# Fitting a minibinder to a RelE/ParE family toxin

The chemical problem at this site was to cover an oily surface while accommodating the charges around it. The target, a bacterial type II toxin-antitoxin system RelE/ParE family toxin, offered hydrophobic V7, I10, L32 and F36 on its helices and L3 and I5 on a strand. Acidic E11, D14 and D40 and basic R4 and R17 shared that surface.

Target sequence: MNLRILVSAIEDLDLGRLFYERQGEGLGAYFLNSLFSEIDSLILYAGIHRKVFGYHRLIARRFPYGVYYRVEDDEVVVVWRVLDLRRSPARIRREVEG

The starting design, a 64-residue minibinder, met the site mainly with its second and third helices.

Starting sequence: MSDREELKKLAEELKEKMAKDPDSEFRRFFRLLFQRVEDVDDFSDKEVKILLALLKFIDEEVNQ

Backbone model:
């Protein structure tokens, strides 16, 4: 199983990094390391997560974030967005469906 | 183009650093981003700048 991350999800992660780093030195690094560990797990566990808005959603364990992904051609996991779940469901739907 | 060349250069430098520290917390993150460096010609200039910023962040964290 191969893993690909869209630039939109990279932008989401950078925004999250900046947000948490402003709250405390090193929290941006902790956020990124935690989120990438969750994303990396998709190499083994892709497809087991519940779908929302037409995408599988991995709920991160340490931060209130959802990783929205699809499995394409049964070979590639494509991470589309990484969004703050504290946003309203309507806003999240619009950003995921973009 | 210079941002794209800087990105490719930094990615290769980080690849060497990650090989020397296989237990680095950022190794998984680097692997995901490195895949995108090979497709960088498909990205806009803004997207290249974002990817470069994240690789620079990793580089700073690895050097601490």
């Amino acid at each position: 199983m191969n893993l690909r991350i869209l630039v939109s999800a990279i932008e989401d992660l950078d925004l999250g990094r900046l947000f948490y780093e402003r709250q405390g030195e090193g929290l941006g690094a902790y956020f990124l390391n935690s989120l990438f560990s969750e994303i990396d797990s998709l190499i083994l566990y892709a497809g087991i997560h519940r779908k929302v808005f037409g995408y599988h959603r991995l709920i991160a364990r340490r931060f209130p974030y959802g990783v929205y992904y699809r499995v394409e051609d049964d070979e590639v996991v494509v991470v589309w967005r990484v969004l703050d779940l504290r946003r309203s469901p309507a806003r999240i739907r619009r950003e995921v469906e973009g | 183009m210079s941002d794209r060349e800087e990105l490719k250069k930094l990615a290769e430098e980080l690849k060497e650093k990650m090989a020397k520290d296989p237990d680095s917390e950022f190794r998984r993150f680097f692997r995901l981003l490195f895949q995108r460096v090979e497709d960088v010609d498909d990205f806009s200039d803004k997207e290249v700048k974002i990817l470069l910023a994240l690789l620079k962040f990793i580089d700073e964290e690895v050097n601490q």

All structures and binding effects described here were computed, and none was measured. Each candidate was made from the best design so far and compared with it. Substitutions always refer to the binder.

## 1. Position 28

Predicted binding after R to H at position 28 was about the same. Binder R28, on helix 2, had formed a salt bridge with target D40. The shorter, mostly neutral histidine kept contact without the bridge, while binder E61 gained contact with target A29. This charge pair appeared dispensable here, but the substitution was not kept.

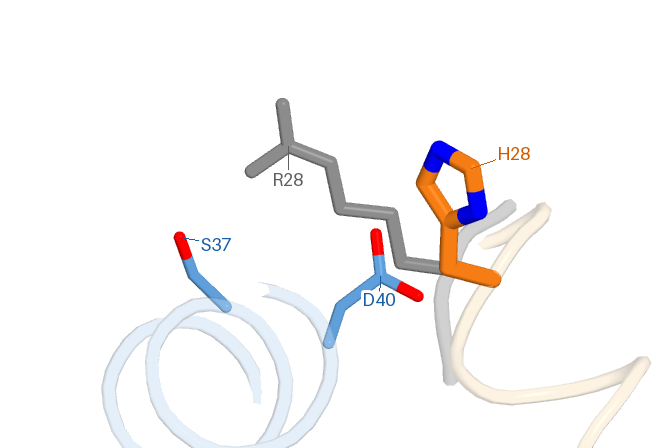
R to H at position 28 near target S37 and D40, with the old side chain gray, the new one orange and target residues blue. Each close-up shows one of several predicted models, with close polar atoms joined by dashes; the description keeps to bonds found in a majority of the models.

## 2. Position 57

Introducing F to L at position 57 lowered predicted binding. On helix 3, binder F57 had rested against target R17, A29 and L32. The leucine candidate could not be placed reliably, so its contacts were unknown. A broad ring may have covered this patch better than a smaller, branched side chain. F57 stayed.

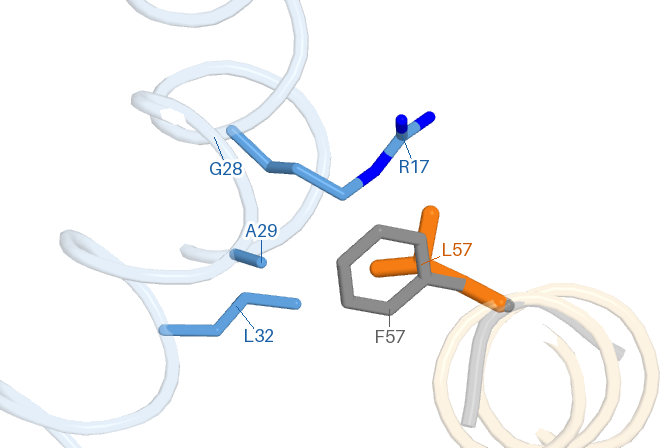
F to L at position 57, with target R17, A29 and L32.

## 3. Positions 50 and 57

The computed effect of I to M at position 50 together with F to P at position 57 was negative for binding. Binder I50 had lain against target E11, but the candidate's placement was too uncertain to show new contacts. Proline removed the ring at 57 and, lacking a backbone NH, could have disturbed helix 3. Neither substitution could be blamed separately, and both were dropped.

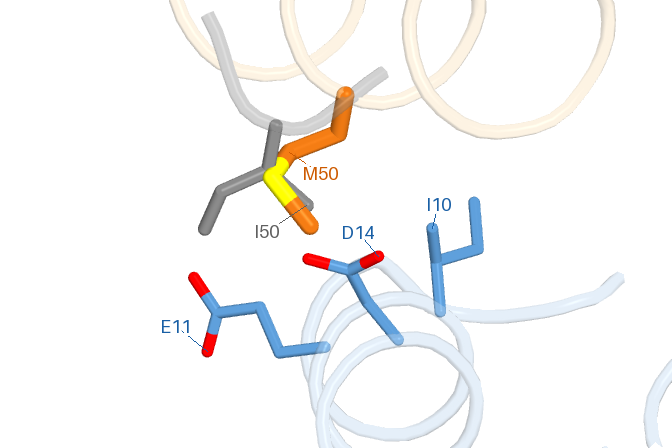
I to M at position 50, with target I10, E11 and D14.

## 4. Positions 29 and 32

With F to Y at position 29 and L to I at position 32, predicted binding was essentially unchanged. Binder F29 had touched target L32 and F36. Tyrosine kept F36, lost L32 and hydrogen-bonded to the side chain and backbone of target N33. Binder I32 added target I5 and D40 to the leucine's contacts with L3 and F36. The cost of taking polar groups out of water may have offset these additions. The pair was set aside.

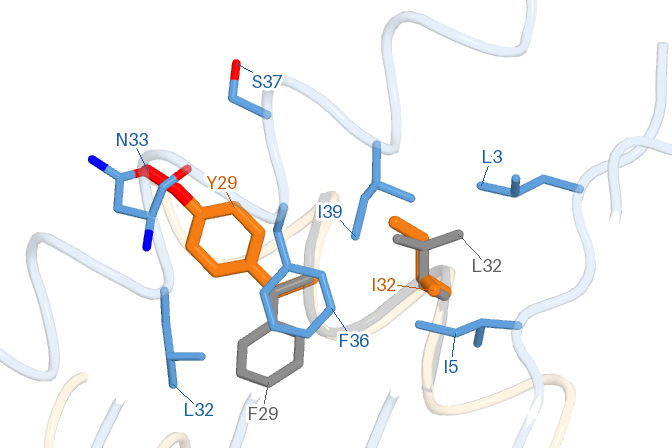
F to Y at position 29 and L to I at position 32, with target L3, I5, N33 and F36.

## 5. Position 54

Introducing L to M at position 54 raised predicted binding. The leucine, on helix 3, had touched target I10 and D14. Methionine kept both and reached target L13 and L32, suggesting that a longer, flexible chain fitted this hydrophobic surface better. Binder I50 and L51 also gained contact with target V7, while binder F29 lost target L32. This became the best design so far.

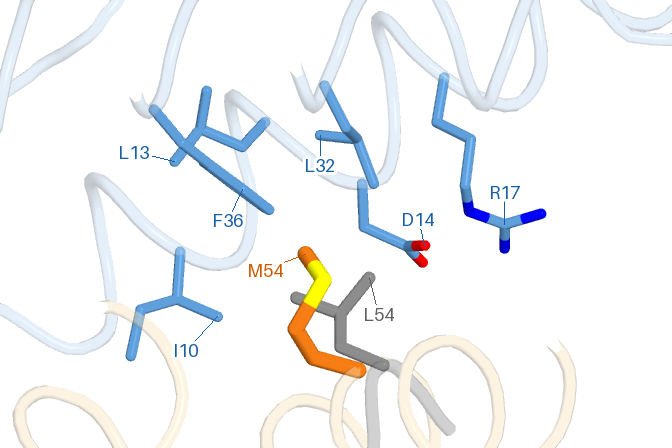
L to M at position 54, with target I10, L13, D14 and L32.

## 6. Position 61

Shortening E to D at position 61 was computed to be unfavorable for binding. Binder E61, late in helix 3, had only grazed target A29, and the aspartate candidate had no dependable bound arrangement. So faint a contact did not explain the loss, though aspartate's lower helix propensity may have contributed. E61 was retained.

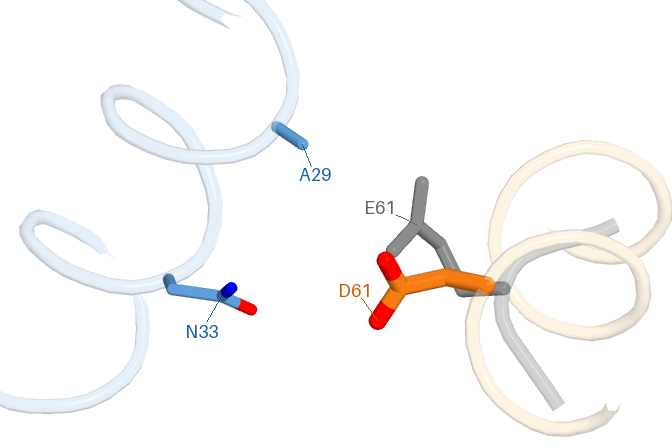
E to D at position 61, with target A29 and N33.

## 7. Position 29

Predicted binding after F to M at position 29 was stronger. With M54 in place, binder F29 had contacted only target F36. Methionine reached both F36 and target L32, and binder Q35 regained its hydrogen bond to the backbone of target L3. A flexible chain plausibly settled between these hydrophobic residues more easily than a rigid ring. M29 was carried forward.

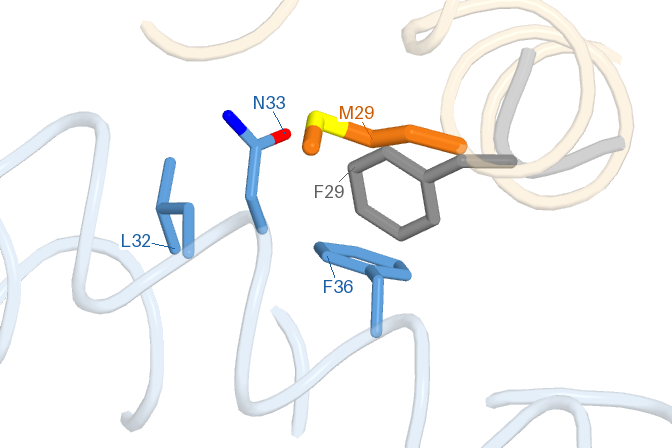
F to M at position 29, with target L32, N33 and F36.

## 8. Positions 29 and 35

Introducing M to L at position 29 and Q to F at position 35 lowered predicted binding sharply. Leucine kept target F36 but lost target L32. Phenylalanine, with no side-chain donor or acceptor, gave up the hydrogen bond to the target L3 backbone and found no lasting contact. Either loss on helix 2 could have mattered, and the candidate was discarded.

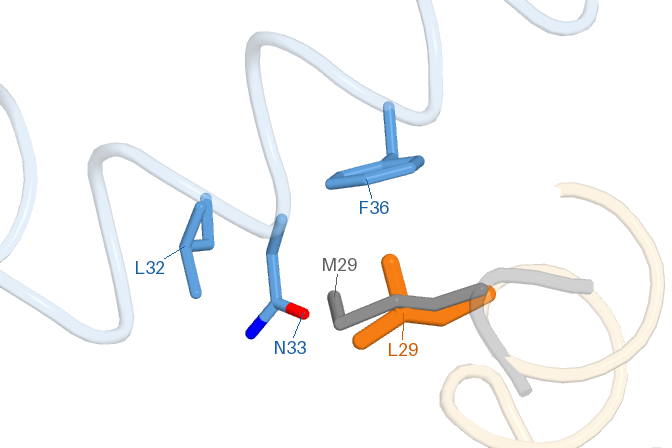
M to L at position 29, with target L32, N33 and F36.

## 9. Positions 28 and 35

The computed outcome of R to Q at position 28 with Q to H at position 35 was negative for binding. Binder Q28 replaced the salt bridge to target D40 with a hydrogen bond, while H35 lost the link to the target L3 backbone. Since candidate 1 had tolerated losing that bridge, position 35 was the likelier cause, though it was not isolated. Neither substitution was kept.

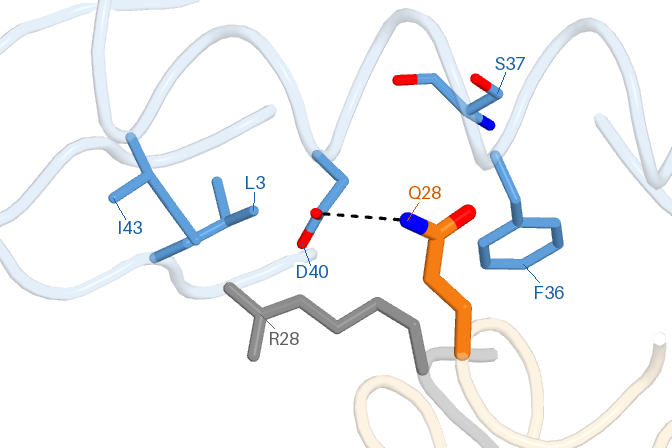
R to Q at position 28, with target F36, S37 and D40.

## 10. Position 53

Binding after A to S at position 53 was predicted to be stronger. The alanine, on helix 3, had only brushed target D14. Serine formed a hydrogen bond with it, so the gain probably came from giving that carboxylate a partner while adding little bulk. This became the best design so far.

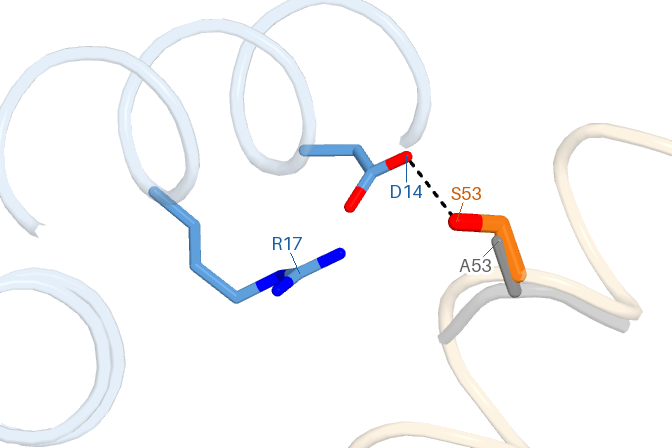
A to S at position 53, with target D14 and R17.

## 11. Positions 29 and 31

Introducing M to L at position 29 and R to G at position 31 reduced predicted binding. Leucine again lost target L32. Binder R31 had formed a salt bridge with target D40, which glycine could not replace, and glycine also tends to loosen helices. Binder M54 exchanged contact with target F36 for L13. The effects could not be separated, and both substitutions were dropped.

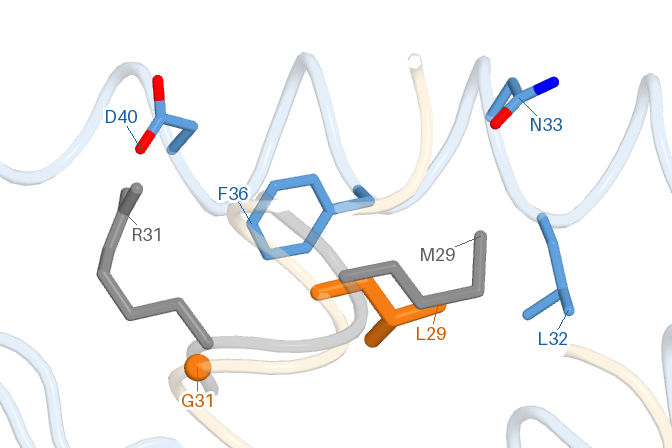
M to L at position 29 and R to G at position 31, with target L32, F36 and D40.

## 12. Position 29

On its own, M to L at position 29 was computed to be strongly negative for binding. Leucine held only target F36. Binder M54 lost F36, and binder K46 lost a salt bridge with target E11. New contacts, including binder E25 with target N33 and binder F26 with target A29, did not compensate.

Leucine's branched shape seemed to fit poorly and unsettle the wider interface, which could account for much of the drop in candidate 8. The contacts did not explain why candidate 11 suffered less. M29 stayed.

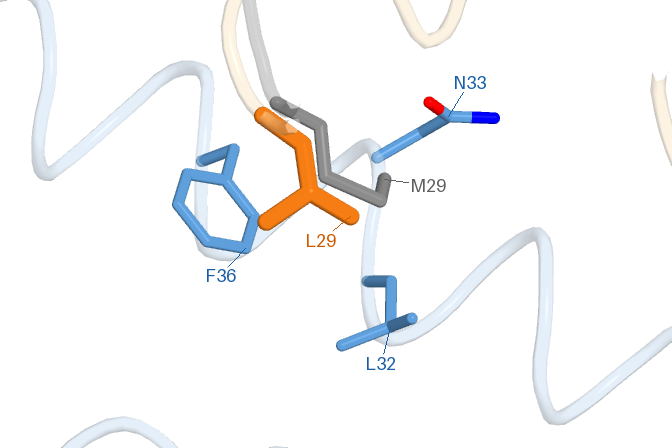
M to L at position 29, with target L32, N33 and F36.

## 13. Position 35

Predicted binding after Q to E at position 35 was weaker. The hydrogen bond to the target L3 backbone gave way to a marginal contact. Glutamate has nearly the shape of glutamine but lacks its amide NH2, suggesting that a well-placed donor mattered. That also fitted the earlier variants, since phenylalanine has no side-chain donor and histidine holds one in a different geometry. Q35 was retained.

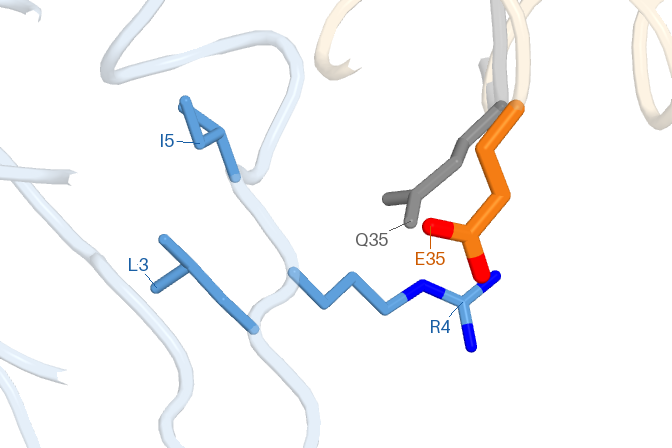
Q to E at position 35, with target L3, R4 and I5.

## 14. Position 49

Introducing K to R at position 49 left predicted binding intact. Neither side chain made persistent contact with the target from this point on helix 3, and the positive charge was preserved. The best design so far kept K49.

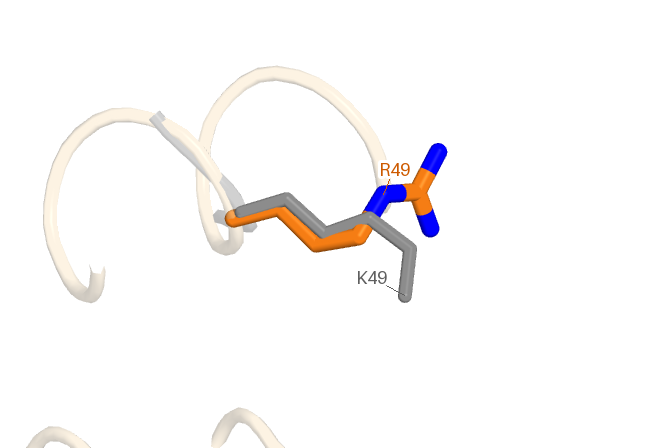
K to R at position 49, with no target residue close enough to be drawn.

## 15. Positions 34 and 43

The computed effect of F to Y at position 34 with F to L at position 43 was positive for binding. Neither ring at 34, on helix 2, engaged the target consistently. In the following loop, leucine touched target V7 more lightly than phenylalanine had. Binder S53 gained a hydrogen bond to target R17, perhaps through a small shift, but the substituted residues' own contacts did not explain the improvement. Both were carried forward, with neither credited alone.

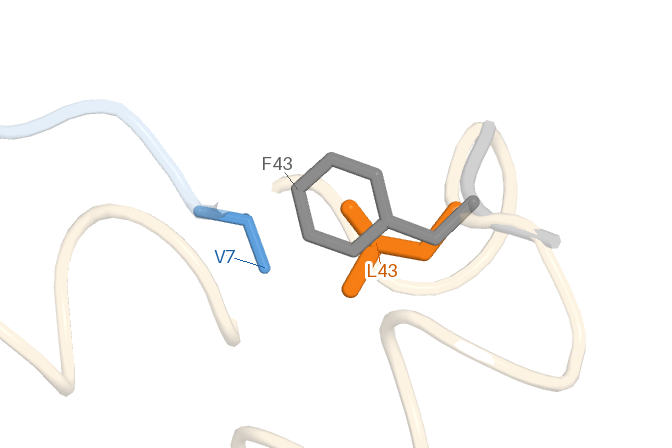
F to L at position 43, with target V7.

## 16. Positions 16 and 33

Predicted binding after E to A at position 16 and L to I at position 33 was about the same. Position 16, on helix 1, had no regular target contact with either residue. Binder I33 only skimmed target I10, where leucine had packed. Binder S53 lost its bond to target R17, while binder L51 and M54 gained target V7 and I10, respectively. These changes may have balanced out, and the pair was not kept.

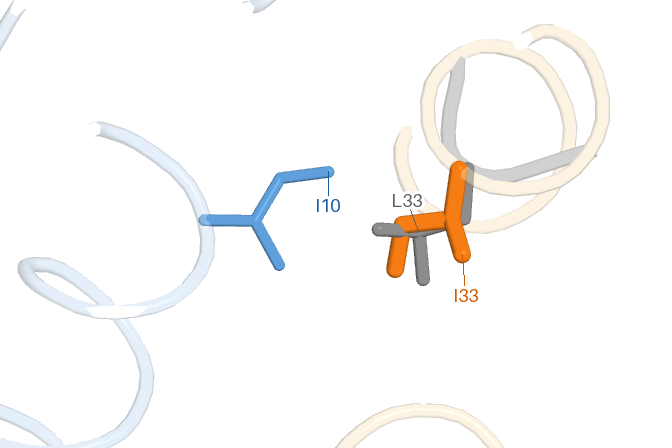
L to I at position 33, with target I10.

## The final design

Candidate 15 was the best overall, carrying M29, Y34, L43, S53 and M54. Its predicted binding was far better than that of the starting design, and its interface was modelled with confidence.

Final sequence: MSDREELKKLAEELKEKMAKDPDSEFRRMFRLLYQRVEDVDDLSDKEVKILLSMLKFIDEEVNQ

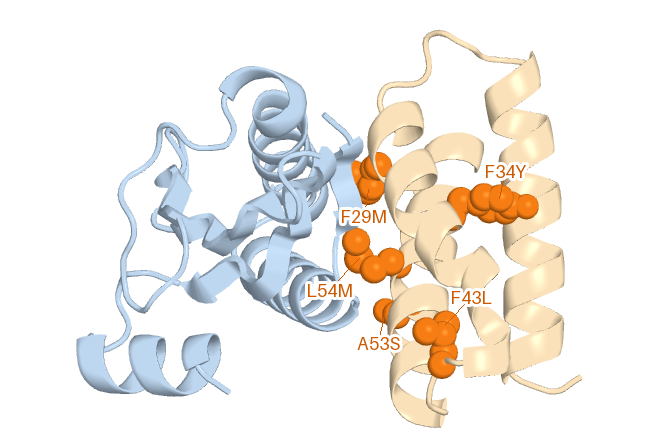
The final complex, with the target pale blue, the binder pale orange and side chains that differ from the start as orange spheres.

## What this target wants from a binder

The predictions favored flexible hydrophobic side chains over target L32 and F36, supplied by methionines at binder positions 29 and 54, with an aromatic ring at 57 against target R17, A29 and L32. Binder L32 covered target L3 and F36, and binder L33, I50 and L51 gathered around target I10.

Around this core, they favored glutamine at 35 for the target L3 backbone and a small hydroxyl at 53 for target D14 and R17. Binder R28 and K46 paired with target D40 and E11, although histidine was tolerated at 28. Y34 and L43 were favored as a pair, for unclear reasons.

The predictions argued most strongly against leucine at 29, and also against glutamate at 35, leucine at 57 and aspartate at 61. Proline at 57, glycine at 31 and rings at 35 were suspect, but appeared only alongside other substitutions.